# Design review: a minibinder against a PA2169 family four-helix-bundle protein

The most distinctive residue of this site is an aspartate on a target helix, an acidic group at the edge of a greasy pocket lined by leucine and alanine. The target is a bacterial PA2169 family four-helix-bundle protein, and the binder is a 73-residue minibinder. Structures and outcomes alike are computed, not measured: each effect was inferred by comparing modelled interfaces.

Target sequence: MATSVGKEDDKLEMLQDLIKLDLAAAEAYDAAIERLDDASYRQQLGEFMRDHQRHVAELSPIVRQMGGEVPDSGGAKELLTEGKVAMSSLMGDDAILKAMKTNEDDTNTAYERVAEKCPVEARDIVTRGLADERRHREWIMAQLGEGTVRSEGRPRGVQDESRPGYQGPR

Starting binder sequence: MSEADRLYARYRDLLRRTADSKRLFLAAYFWVNGHIAALEAGGVPLSPEESRELAARLRRLRDESEREADRRR

Folding the sequences together gives this model.
């Protein structure tokens, strides 16, 4: 399901599933924002949510041009209310960010897969979307202490070279 | 009817009710997956042992529910 997005044999189905994944990600961010205490976190995750919504808007014309139906954004609210109640036991912004990081692991993997085999008409959209997904994951990891930068005297995990976004060995 | 049992039942019911819609199931899947990550990080009001047990139960539920949903397609 989520772990299989980007493995489809049919390219139309693959893009439809990517849209479904972006919709689910936007809904997860909406729930997280409602729970966050830190205002700057709420603002940043709001931007990430809008990125997922924009991906849907950009991919939808491609799906229609391929003769497919665009997955519907409606119908989720009543059922997702129960999910929000279940998530209400999460304590603190770090727990919420860890949950969102796990979701971004899935969206990053899906976008990487789709970028390798999407139809040419979607290539630019998917490539820019992958960059967005990488930026989302990187920002969340930074807030959670990935790379251990805090307080003063910040050691750099990538001291001998600066890389925007992607983390390779040295 | 522990807190862990209530959370498990809530996610079980959510995954069952969304199993016929890949679009809705992905949303439920994200919430379960996120909660597992929070449990493993100690972000819930449960003991470390209760958290590990619930996370394991939710992982099995998630995996079983995904297989069931995939059988529909």
């Amino acid at each position: 399901m989520a772990t299989s997005v980007g493995k489809e044999d049919d390219k139309l189905e693959m893009l439809q599933d990517l849209i479904k994944l972006d919709l689910a990600a936007a809904e997860a961010y909406d729930a997280a924002i409602e729970r966050l205490d830190d205002a700057s976190y709420r603002q940043q995750l709001g931007e990430f949510m809008r990125d997922h919504q924009r991906h849907v808007a950009e991919l939808s014309p491609i799906v229609r041009q391929m003769g497919g139906e665009v997955p519907d954004s409606g119908g989720a609210k009543e059922l997702l209310t129960e999910g929000k109640v279940a998530m209400s036991s999460l304590m603190g912004d770090d727990a919420i960010l860890k949950a969102m990081k796990t979701n971004e692991d899935d969206t990053n993997t899906a976008y990487e897969r789709v970028a390798e085999k999407c139809p040419v008409e979607a290539r630019d959209i998917v490539t820019r979307g992958l960059a967005d997904e990488r930026r989302h994951r990187e920002w969340i990891m930074a807030q959670l202490g990935e790379g251990t930068v805090r307080s003063e005297g910040r050691p750099r995990g990538v001291q001998d070279e600066s890389r925007p976004g992607y983390q390779g060995p040295r | 009817m522990s807190e862990a049992d209530r959370l498990y039942a809530r996610y079980r019911d959510l995954l069952r009710r969304t199993a016929d819609s890949k679009r809705l199931f992905l949303a439920a899947y994200f919430w379960v997956n996120g909660h597992i990550a929070a449990l493993e990080a100690g972000g819930v009001p449960l003991s470390p042992e209760e958290s590990r047990e619930l996370a394991a139960r939710l992982r099995r539920l998630r995996d079983e529910s995904e297989r069931e949903a995939d059988r529909r397609r």

That aspartate is the target's Asp106. In the starting model, binder Asn33 hydrogen-bonded to it, while binder Phe30 filled the pocket beside it, against target Leu21, Ala24 and Ala25. Binder helix 2 supplied most of the interface and helix 1 added a second strip along target Leu79, Glu82 and Val85. Each step below was compared with the running best, which began as this design.

## 1. L26M

Leu26, on binder helix 2, lay against target Lys20 and Leu21. When L26M was put into the binder, predicted affinity for the target held, and the running best stayed as it was. Met26 kept both contacts and added target Met1 and Ala2. One nonpolar side chain had replaced another of similar size, which probably explains the small effect.

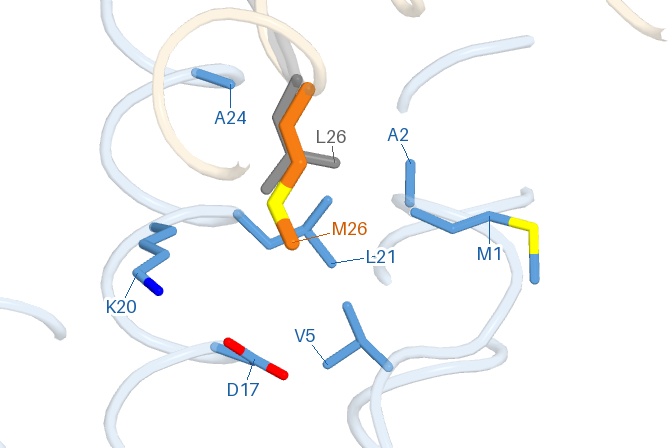
Close-up of L26M near target Lys20 and Leu21, with the old side chain gray, the new one orange and the target's residues blue. Dashes in these pictures mark polar contacts in a single prediction; the text follows the consensus of the predictions, so the two can differ.

## 2. R23K/E66Q

Arg23, on helix 2, touched target Lys20, Leu23 and Ser73, formed a salt bridge with Glu27 and hydrogen-bonded to the backbone of Asp72. Glu66, on helix 3, only grazed target Met1, Ala2 and Thr3. R23K/E66Q and binding to the target: the predicted direction was downward, plainly so, and the pair was not carried forward. Lys23 kept Lys20 and the Asp72 backbone but lost the salt bridge and the other packing. That narrower contact may have contributed, though the two swaps were not separated.

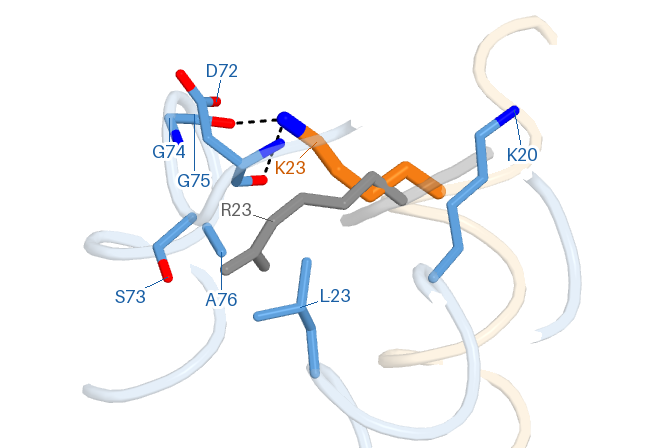
Close-up of R23K beside target Lys20, Leu23, Asp72 and Ser73.

## 3. R17L

Arg17, on helix 1, formed a salt bridge with target Glu82. The modelled grip of the R17L variant on the target neither tightened nor loosened, and the running best was unchanged. Leu17 lay against target Glu78 and Leu79 instead. New nonpolar contact probably offset the lost charge pairing.

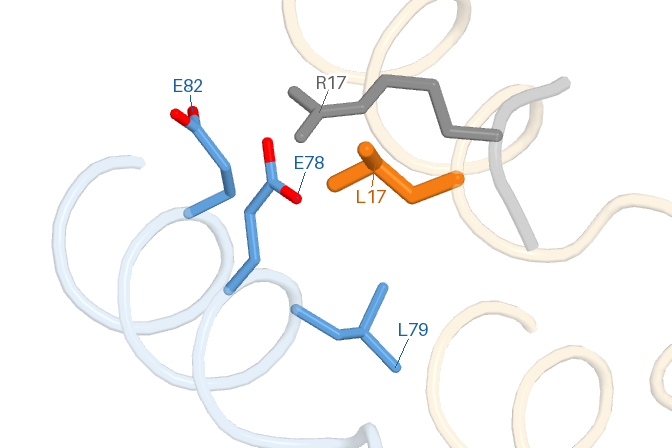
Close-up of R17L beside target Glu78, Leu79 and Glu82.

## 4. K22S

Lys22, on helix 2, packed against target Asp17 and Lys20 and formed a salt bridge with Asp17. When K22S was put into the binder, predicted affinity for the target held, so the running best remained. Ser22 touched target Met1 and hydrogen-bonded to Lys20. The small polar side chain kept some contact, which may be why losing the charge cost little.

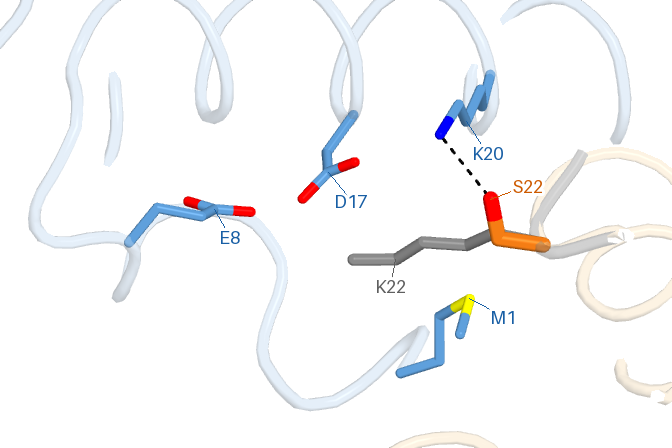
Close-up of K22S beside target Met1, Asp17 and Lys20.

## 5. R23I/F30N

Arg23 had the contacts described in step 2. Phe30, also on helix 2, sat against target Leu21, Ala24, Ala25, Asn103, Asp106 and Thr107. R23I/F30N and binding to the target: the predicted direction was downward, by a large margin, and the pair was dropped. Neither new side chain could be placed reliably, so the contacts cannot divide the blame. Asparagine is smaller and more polar than phenylalanine, a likely poor match for the greasy pocket.

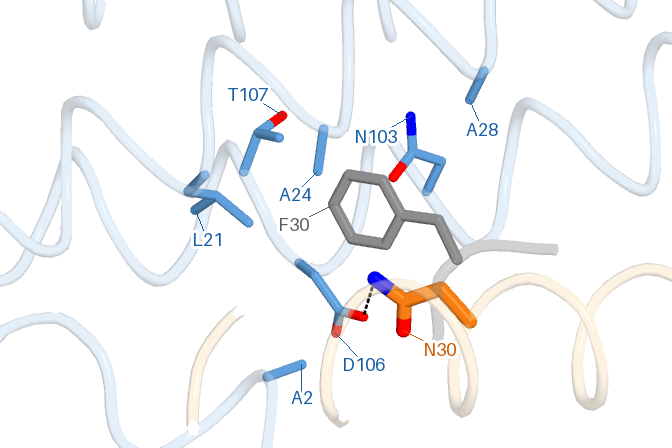
Close-up of F30N near target Leu21, Ala24, Asn103 and Asp106.

## 6. L26W/A69I

Leu26 lay against target Lys20 and Leu21, while Ala69, on helix 3, had no lasting contact with the target. The modelled grip of the L26W/A69I variant on the target loosened greatly, and the running best stood. Trp26 touched target Thr3, Val5 and Leu21; Ile69 still made no lasting contact. The larger ring may have been too bulky here, but the pair leaves that open.

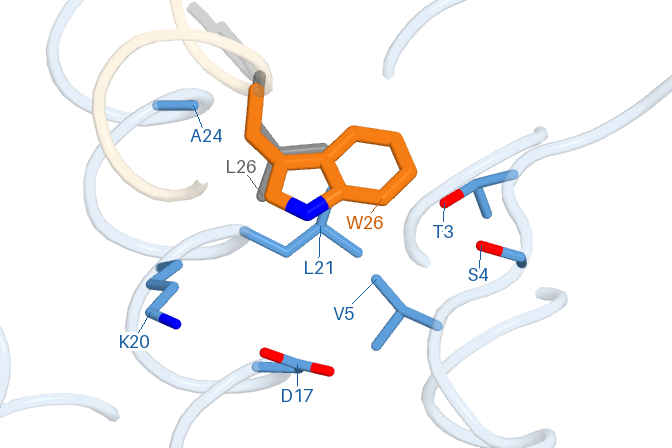
Close-up of L26W near target Thr3, Val5, Lys20 and Leu21.

## 7. F25M

Phe25, on helix 2, made no lasting contact with the target. When F25M was put into the binder, predicted affinity for the target held, and the swap was not adopted. Met25 made no lasting contact either. Elsewhere, binder Arg17 gained a salt bridge with target Glu78, while binder Phe30, Trp31 and His35 each lost a contact. A nonpolar exchange away from the target probably had little to disturb.

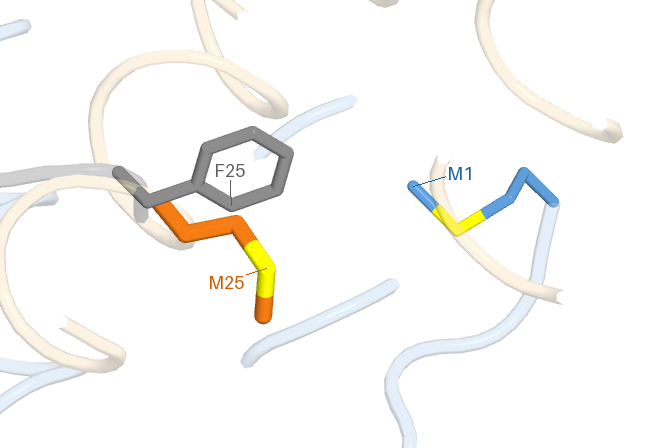
Close-up of F25M, with target Met1 the nearest residue drawn.

## 8. Y29R/V44F

Tyr29, on helix 2, packed against target Thr3. Val44, in the loop after that helix, lightly brushed target Ser89, Leu90 and Met91. Y29R/V44F and binding to the target: the predicted direction was neither up nor down, and the running best was kept. Arg29 formed a salt bridge with target Asp106 and hydrogen-bonded to the backbone of Met1; Phe44 packed against Ser89. Opposite charges explain the new bridge, but not why it brought no net gain.

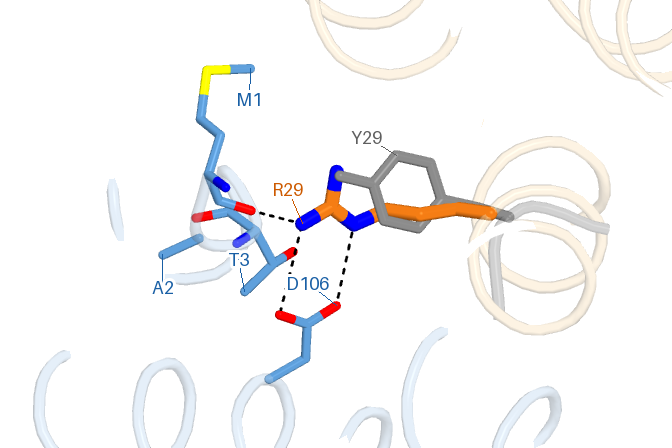
Close-up of Y29R near target Met1, Thr3 and Asp106.

## 9. V44F

This step tested the loop swap alone, where Val44 made only light contact with target Ser89, Leu90 and Met91. The modelled grip of the V44F variant on the target neither tightened nor loosened, so the running best did not change. Phe44 settled against Ser89, and binder Ala37 and Ala38 gained contacts with target Lys98 and Ala95. The larger aromatic surface apparently found little extra to hold.

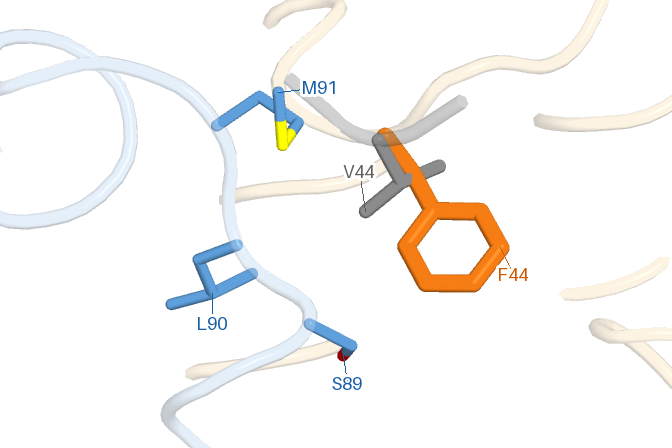
Close-up of V44F near target Ser89, Leu90 and Met91.

## 10. Y29K/F30A

Tyr29 packed against target Thr3, and Phe30 filled the pocket between target Leu21 and Asp106. When Y29K/F30A was put into the binder, predicted affinity for the target fell sharply, and the pair was rejected. Lys29 had no lasting contact, and Ala30 merely grazed target Asn103. Losing the large aromatic side chain at position 30 is a plausible cause, but the swaps were made together.

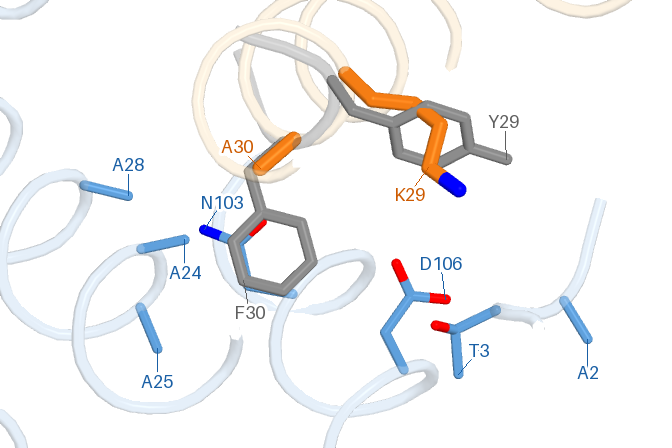
Close-up of Y29K and F30A near target Thr3, Ala24, Asn103 and Asp106.

## 11. Y29H

Tyr29 again started against target Thr3. Y29H and binding to the target: the predicted direction was flat, and the running best carried on. His29 made no lasting contact with the target, while binder Leu24 gained one with target Gly75. The tyrosine's small contact was probably not essential.

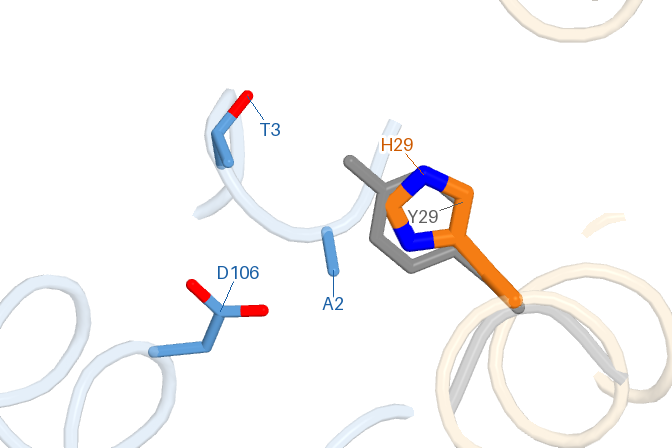
Close-up of Y29H near target Ala2, Thr3 and Asp106.

## 12. L26D

Leu26 lay against target Lys20 and Leu21. The modelled grip of the L26D variant on the target loosened greatly, and the swap was set aside. Asp26 made no lasting contact, and binder Lys22 and Arg23 lost packing against target Asp17 and Leu23. A small charged group probably could not replace leucine's nonpolar surface.

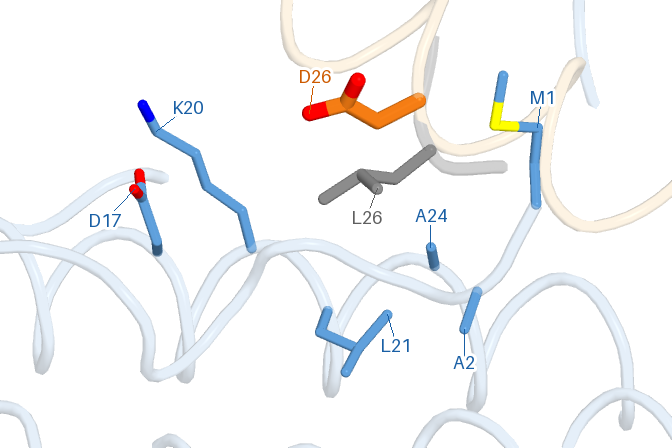
Close-up of L26D near target Asp17, Lys20 and Leu21.

## 13. L14E

Leu14, on helix 1, packed against target Leu79. When L14E was put into the binder, predicted affinity for the target fell sharply, and the running best stayed in place. The position of Glu14 could not be modelled dependably. A negative charge is likely a poor partner for target Leu79.

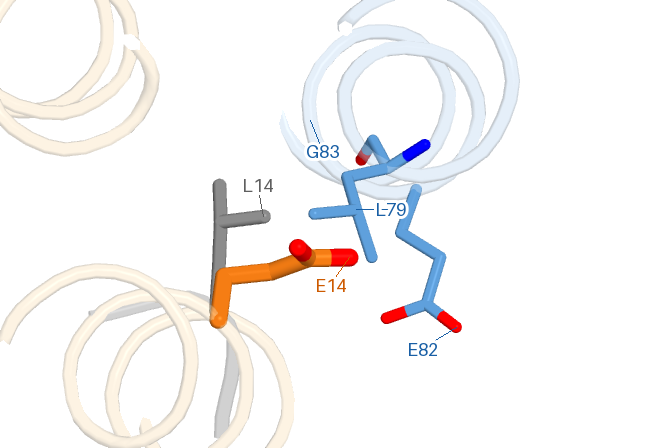
Close-up of L14E, laid onto the earlier design's pose, near target Leu79, Glu82 and Gly83.

## 14. R23L

Arg23 touched target Lys20, Leu23 and Ser73, bridged to Glu27 and hydrogen-bonded to the backbone of Asp72. R23L and binding to the target: the predicted direction was level, and the swap was not carried forward. Leu23 kept the three packing contacts and added target Ala24, but gave up both polar links. Its nonpolar packing probably compensated for them.

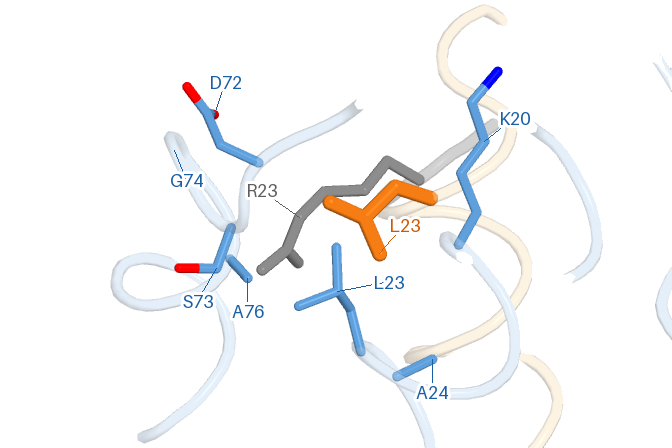
Close-up of R23L beside target Lys20, Leu23, Ala24 and Ser73.

## 15. R10E

Arg10, on helix 1, packed against target Val85. The modelled grip of the R10E variant on the target neither tightened nor loosened, and the running best remained. Glu10 made no lasting contact. Binder Ala37, Ala38 and Val44 gained contacts, while His35, Gly43 and Pro45 lost some. The contacts do not clearly explain the balance.

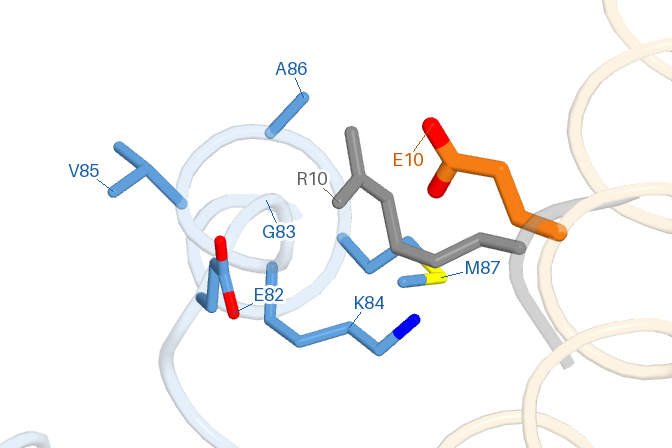
Close-up of R10E near target Glu82, Val85 and Ala86.

## 16. L26H

Leu26 lay against target Lys20 and Leu21. When L26H was put into the binder, predicted affinity for the target fell sharply, and the swap was left out. His26 only skimmed target Val5 and Asp17, although binder Lys22 gained a salt bridge with target Glu13. The more polar ring probably gave up needed nonpolar contact.

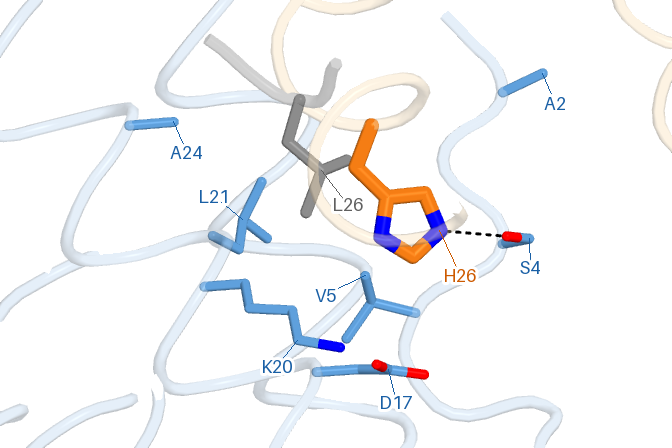
Close-up of L26H near target Val5, Asp17, Lys20 and Leu21.

## 17. W31F

Trp31, on helix 2, packed against target Leu80 and Gly83. W31F and binding to the target: the predicted direction was upward, plainly so, and this variant became the running best. Phe31 kept Gly83 and reached target Ala28, Ala31 and Met87, though binder Arg17 lost its salt bridge with Glu82. The smaller aromatic ring probably suited this alanine-rich surface better.

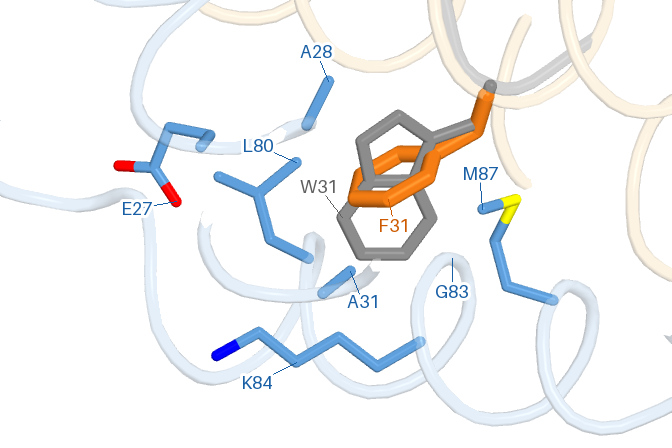
Close-up of W31F near target Ala28, Ala31, Gly83 and Met87.

## 18. A38V/P45G

With Phe31 in place, Ala38, on helix 2, touched target Leu90, and Pro45, in the following loop, touched target Met91. The modelled grip of the A38V/P45G variant on the target tightened plainly, and the pair was carried forward. Val38 kept Leu90 and added target Ala95, while Gly45 made no lasting contact. Valine's extra nonpolar bulk may have helped, but the glycine's share is unknown.

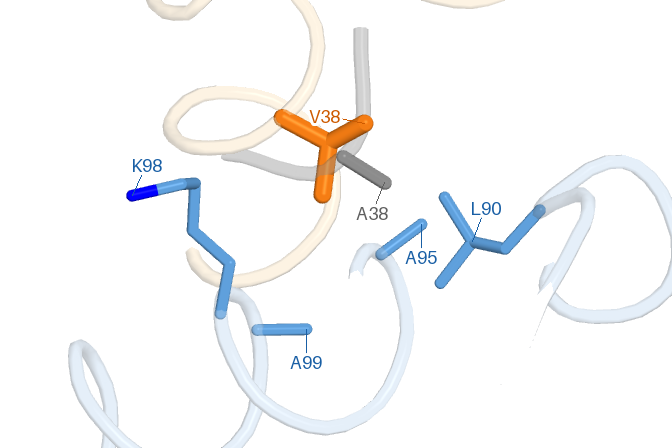
Close-up of A38V near target Leu90, Ala95 and Lys98.

## The final design

The overall best was the starting binder with W31F/A38V/P45G, predicted to bind far better than the start.

Final binder sequence: MSEADRLYARYRDLLRRTADSKRLFLAAYFFVNGHIAVLEAGGVGLSPEESRELAARLRRLRDESEREADRRR

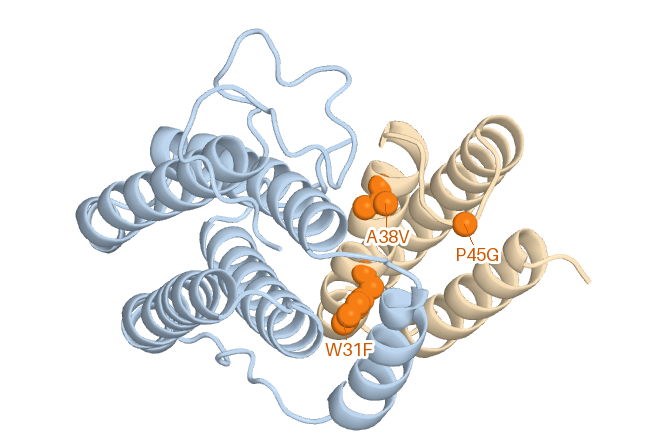
The whole final complex, with the target pale blue, the binder pale orange and the changed side chains as orange spheres.

## What this target wants from a binder

The predictions favor a nonpolar face on binder helix 2. Position 26 wants a mid-sized nonpolar side chain against target Lys20 and Leu21: leucine and methionine were equivalent, while aspartate and histidine cost heavily. Tryptophan also failed there, but only alongside A69I. Position 30 is best kept as phenylalanine in the pocket beside Asp106; both replacements came with large predicted losses, though each had a partner swap. Position 31 favored phenylalanine over tryptophan. Valine at 38 is promising, but was tested only with glycine at 45.

On helix 1, position 14 should stay nonpolar against target Leu79, since glutamate there cost heavily.

Other positions were more forgiving. Position 23 accepted arginine or leucine, so its charge does not look essential; lysine and isoleucine appeared only in losing pairs. The single swaps tried at 10, 17, 22, 25, 29 and 44 changed little. Above all, the predictions advise against putting charge at 14 or 26, or giving up the aromatic ring at 30 without testing that change alone.